# Reshaping a minibinder against a PadR C-terminal domain-containing protein

The binder covers a largely helical surface of its target, a transcription regulator PadR C-terminal domain-containing protein from Chloroflexota. This surface mixes hydrophobic side chains with glutamines and arginines, and a short loop borders one end. The 68-residue minibinder meets it mainly with its second and third helices.

Target sequence: METATQIYTTQEVLTSLGYPDPLVAARQQARMILLGRMAHYQAALRRLENRWKCTLDDMRARYTAEGDEDFAADDDFLEWQWYADAMRIVENQLAVLAKS

Starting binder: QSNLKISLDEFIVFVKETFRSFFGDDDEDDEEEAEEVAKLLYSFAEEEGMTTETLFLFSIITVAVLKQ

All structures and binding changes here are computational predictions, not experimental observations. Each variant is built on, and compared with, the best design so far, called the baseline.

## 1. F44→Q and L66→Q

Binder F44, in helix 2, packs against target Q28, R31, M32 and L35, while L66, in helix 3, rests on target G36 and R37. In terms of binding, the two mutations presumably leave the binder far inferior to the baseline. No reliable bound structure emerges. Glutamine probably cannot replace the broad nonpolar face of F44, though L66→Q may contribute.

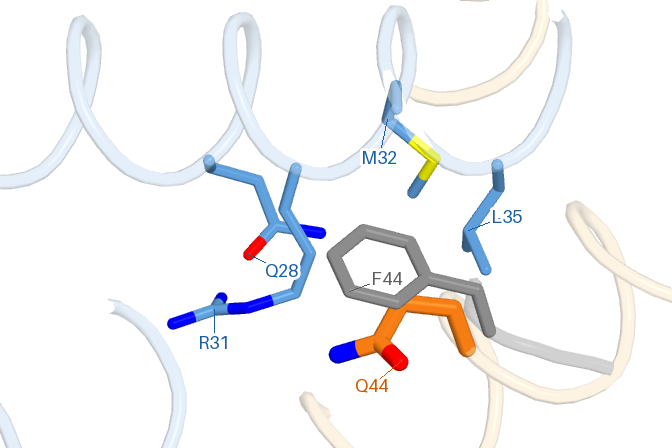
F44→Q beside target Q28, R31, M32 and L35, with the old side chain gray, the new one orange and target residues blue. In every panel, a dashed line is a polar contact in that particular model; the text follows the consensus of the predictions, so the two can differ.

## 2. T54→I

Binder T54, in helix 3, hydrogen-bonds to the backbone of target L17 and touches target Y19. The isoleucine variant is predicted to roughly match the baseline and is not kept. It retains the Y19 contact but loses the hydrogen bond, while binder M50 and F58 gain contact with target Q28. Extra packing may offset the lost bond.

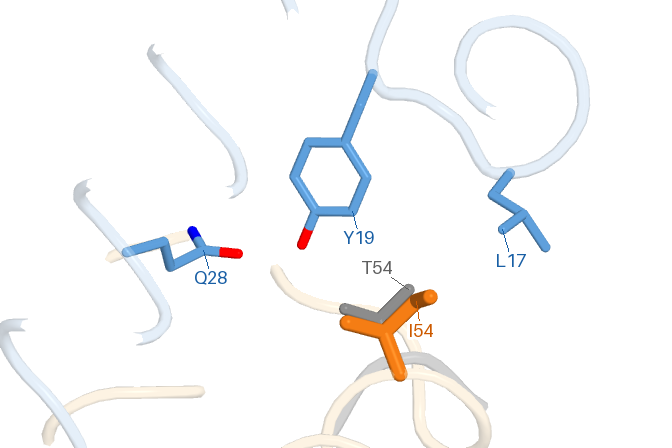
T54→I with target L17, Y19 and Q28.

## 3. F58→V

Binder F58, in helix 3, lies against target Y19, Q29 and M32, and its backbone hydrogen-bonds to Q29. Valine is computed to destabilize the complex severely. The binder has no dependable placement, suggesting that a short, branched side chain cannot span the surface the ring covers.

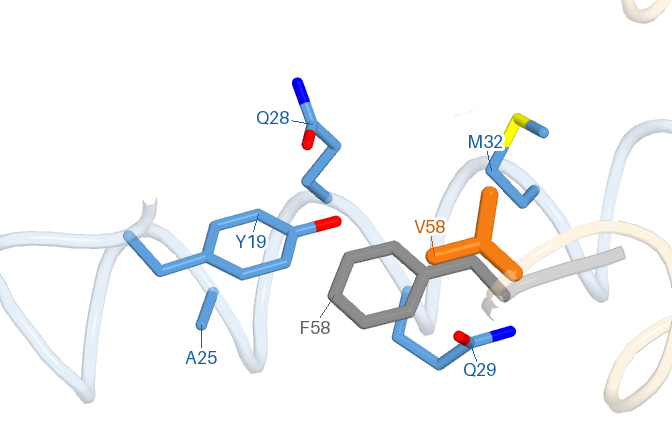
F58→V with target Y19, A25, Q28, Q29 and M32.

## 4. E36→I and T54→Q

Binder E36, in helix 2, only grazes target A39 and R46, and T54 holds its hydrogen bond to the target L17 backbone. This variant's predicted grip tightens, making it the new baseline.

I36 packs against target A39, A43 and R46. Q54 keeps the backbone bond and adds another to target Y19. Elsewhere, binder D29 meets target R47, while binder E48 loses a hydrogen bond to target Q28. Both nonpolar coverage and glutamine's longer reach plausibly help, but their shares cannot be separated.

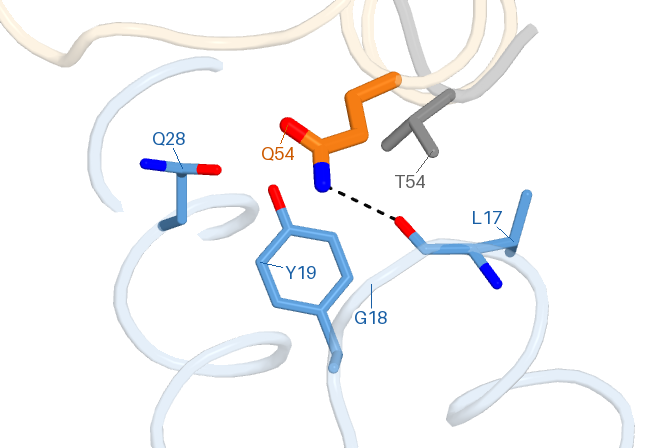
T54→Q with target L17, G18, Y19 and Q28.

## 5. L57→A

Binder L57, in helix 3, packs against target L17. When introduced into this binder, alanine improves predicted binding, and it is carried forward. A57 makes only faint contact with L17, so the contacts do not explain the gain. Perhaps the smaller residue lets the helix settle more comfortably.

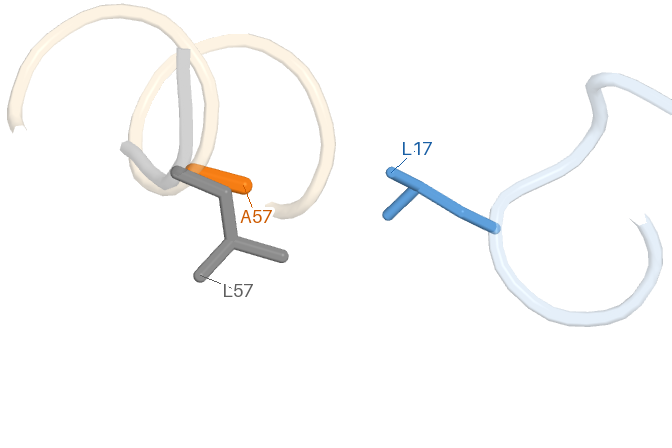
L57→A with target L17.

## 6. I36→R and E48→S

Binder I36 covers target A39 and A43, and E48, in helix 2, forms a salt bridge with target R31. The pair presumably makes the binder inferior to the baseline, which stays. R36 packs against target Q42 and A43 but brings positive charge near target R46, and S48 merely brushes target Q28. Repulsion and the missing salt bridge could both be costly.

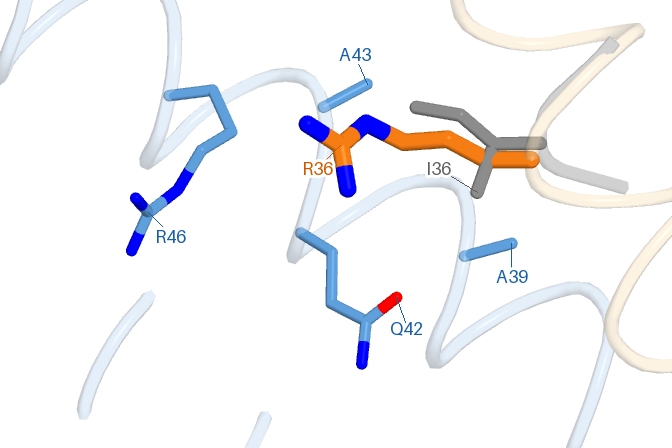
I36→R with target A39, Q42, A43 and R46.

## 7. I36→L and L66→N

Binder I36 sits on target A39 and A43, and L66 on target G36. In the model, this variant performs about as well as the baseline and is not adopted. L36 packs against target Q42, A43 and R46, whereas N66 scarcely reaches the target. Position 36 seems to accept another aliphatic residue and position 66 to matter little, unless their effects cancel.

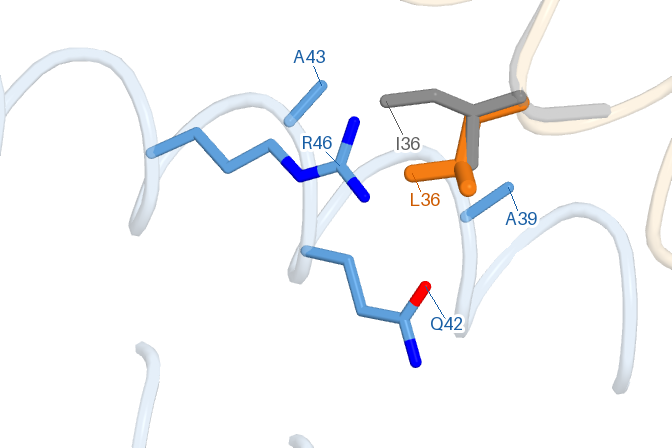
I36→L with target A39, Q42, A43 and R46.

## 8. L40→E and I61→F

Binder L40, in helix 2, contacts target M38 and A39, while I61, in helix 3, contacts target Q29. Together the mutations are expected to destabilize the complex greatly. E40 hardly touches A39, and binder L41 loses target L35, although F61 adds target I33. A charge on this nonpolar patch is a likely problem, but the larger ring could also disturb the fit.

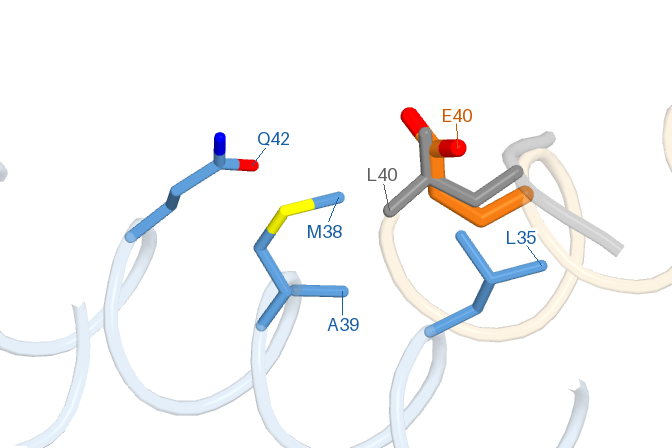
L40→E with target L35, M38, A39 and Q42.

## 9. E33→L and L55→A

Binder E33, in helix 2, packs against and hydrogen-bonds to target H40. Binder L55, in helix 3, just skims target M32. The variant's modelled grip loosens drastically, and no trustworthy complex results. Leucine's side chain cannot make that hydrogen bond, and trimming L55 might weaken the binder's own core.

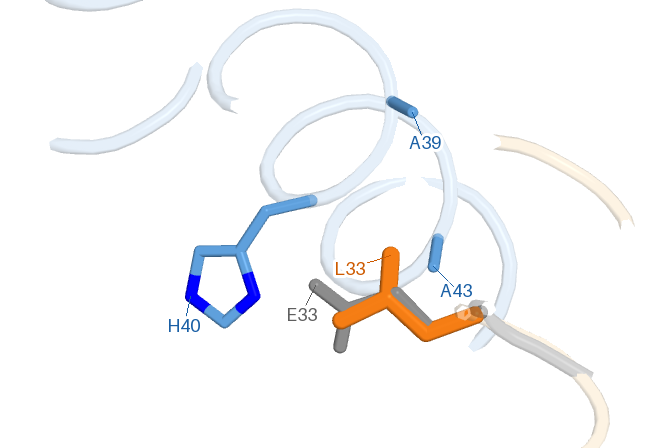
E33→L with target A39, H40 and A43, the variant overlaid on the earlier design's pose.

## 10. E53→A and Q54→F

Binder E53 and Q54, in helix 3, both touch target L17; Q54 also bonds to its backbone and contacts target Y19. These mutations sharply impair predicted binding. A53 has no lasting target contact, and F54 trades the glutamine's contacts for target P20. Since isoleucine was tolerated without the hydrogen bond, the ring's bulk or the loss of E53 may matter more than that bond alone.

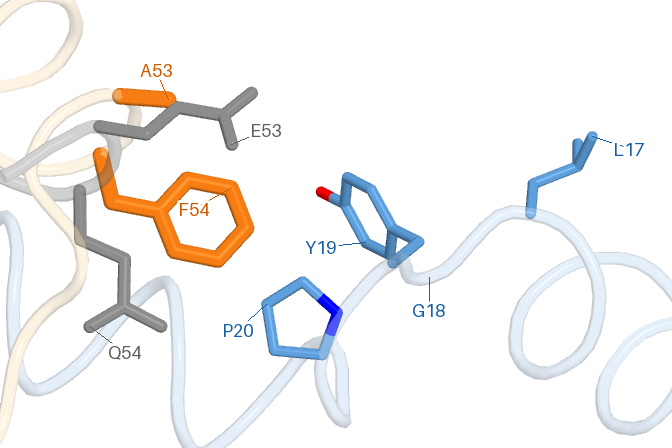
Q54→F and E53→A with target L17, G18, Y19 and P20.

## 11. V15→A and V37→F

Binder V15, in helix 1, makes no consistent target contact, and V37, in helix 2, touches target A39. The two mutations presumably make the binder superior, and both enter the baseline.

F37 lies against target G36, where the absence of a side chain leaves room for a ring. Binder I36 also gains target Q42. Filling that space may explain the improvement, although A15, still away from the target, could act through the fold.

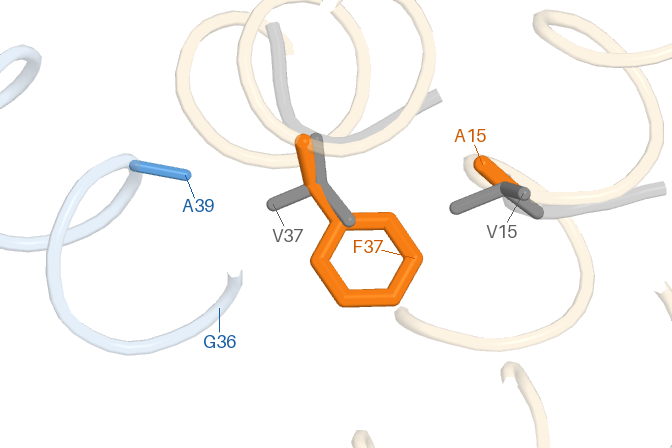
V37→F and V15→A with target G36 and A39.

## 12. E48→Q and F58→P

Binder E48 pairs with target R31, and F58 now reaches target L17, Y19, A25, Q28, Q29 and M32. This variant is predicted to fall far short of the baseline. The binder shifts position, Q48 makes no persistent contact, and P58 only grazes target Y19 and Q28. Proline removes the ring and probably distorts the helix, while the salt bridge disappears too.

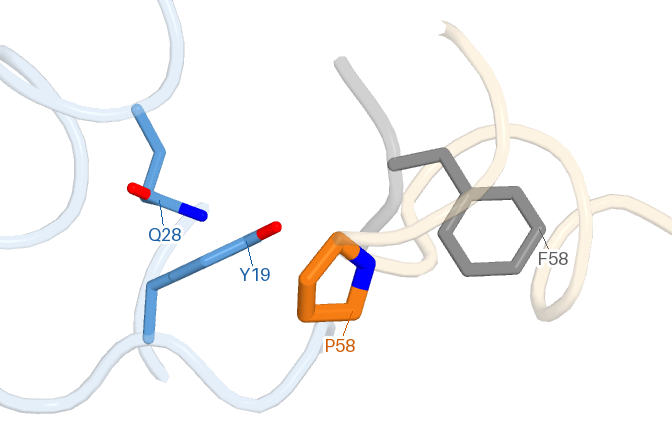
F58→P with target Y19 and Q28, the old binder overlaid on the new pose.

## 13. L40→I and E48→K

Binder L40 rests on target M38 and A39, and E48 is paired with target R31. The computed outcome is a strongly destabilized complex. I40 contacts target L35 and A39, K48 sets a like charge beside R31, and binder F58 loses its backbone bond to target Q29. Charge reversal is a likely cause, though isoleucine's branching may also fit poorly.

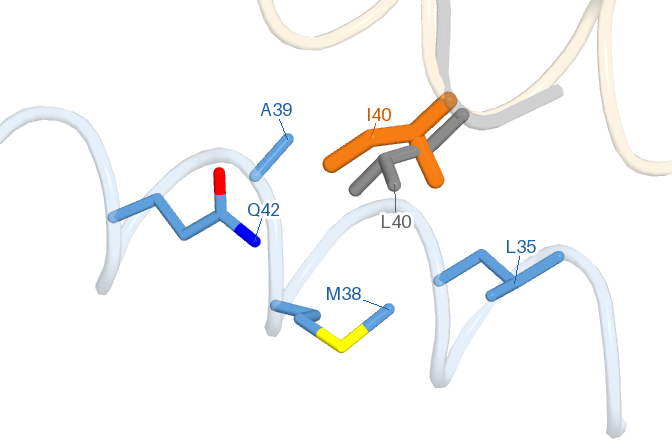
L40→I with target L35, M38, A39 and Q42.

## 14. A57→L and F58→I

Binder A57 now touches target L17, beside F58 with its broad footprint. The expected grip of this variant loosens greatly. L57 still meets L17, but I58 retains only target Y19 and M32. The variant undoes a favorable mutation and again removes the ring, so both changes probably hurt.

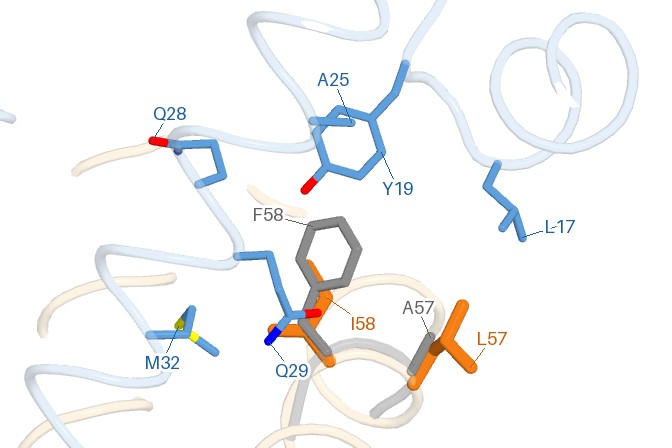
F58→I and A57→L with target L17, Y19, A25, Q28, Q29 and M32.

## 15. I36→E and Q54→T

Binder I36 covers target A39, Q42, A43 and R46, while Q54 engages target L17 and Y19. Restoring the starting residues badly impairs predicted binding. E36 makes only glancing contacts, and T54 keeps the backbone hydrogen bond but no longer packs on L17. This supports the value of the pair from variant 4, again without separating them.

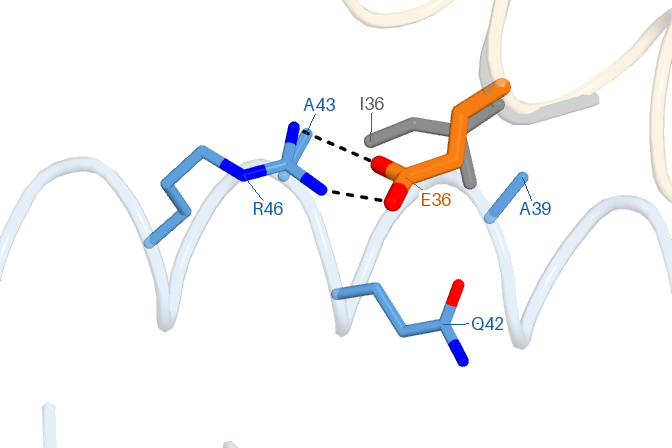
I36→E with target A39, Q42, A43 and R46.

## 16. L41→A and E48→R

Binder L41, in helix 2, contacts target M32 and L35, and E48 bridges to target R31. These mutations presumably leave the binder inferior to the baseline, which stands. A41 keeps only M32, and R48 puts positive charge near R31. Binder F37 and L40 pick up M32 and L35, respectively, perhaps cushioning the loss.

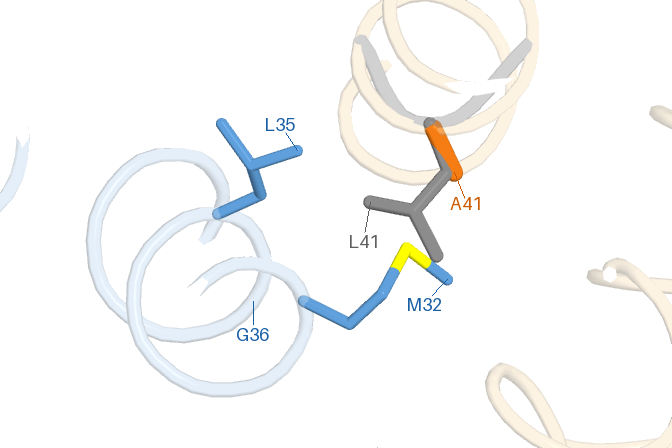
L41→A with target M32, L35 and G36.

## What this target wants from a binder

The best design is variant 11, carrying V15→A, E36→I, V37→F, T54→Q and L57→A. It is predicted to bind far better than the starting binder, with a confidently modelled interface.

Final binder: QSNLKISLDEFIVFAKETFRSFFGDDDEDDEEEAEIFAKLLYSFAEEEGMTTEQLFAFSIITVAVLKQ

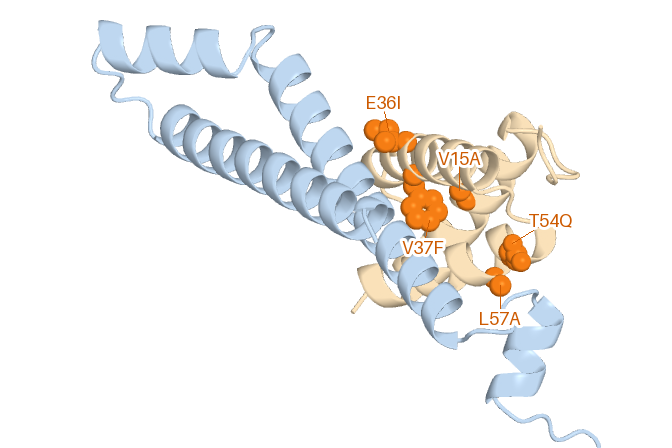
The final complex, with the target pale blue, the binder pale orange and side chains that differ from the start as orange spheres.

The predictions favor a hydrophobic center around target M32 and L35, supplied by binder F44, F58 and L41, with L40 alongside. The evidence is clearest for F58, whose replacement by valine alone is very damaging. They also favor an aliphatic residue at binder position 36, over target A43, and a ring at binder position 37, over target G36. Near target L17 and Y19, the preferred binder residues are a hydrogen-bonding glutamine at 54 and a small alanine at 57.

Around this center, the modelled interface uses acidic binder residues: E48 with target R31, E33 with target H40 and D29 with target R47. Every variant lacking E48 fares worse, although each carries a second mutation, and D29 is untested. Binder position 66 appears more forgiving.

The predictions argue against positive charge facing target R31 or R46, polar replacements for binder L40 or F44, a bulky ring at binder position 54, and giving up the ring at 58.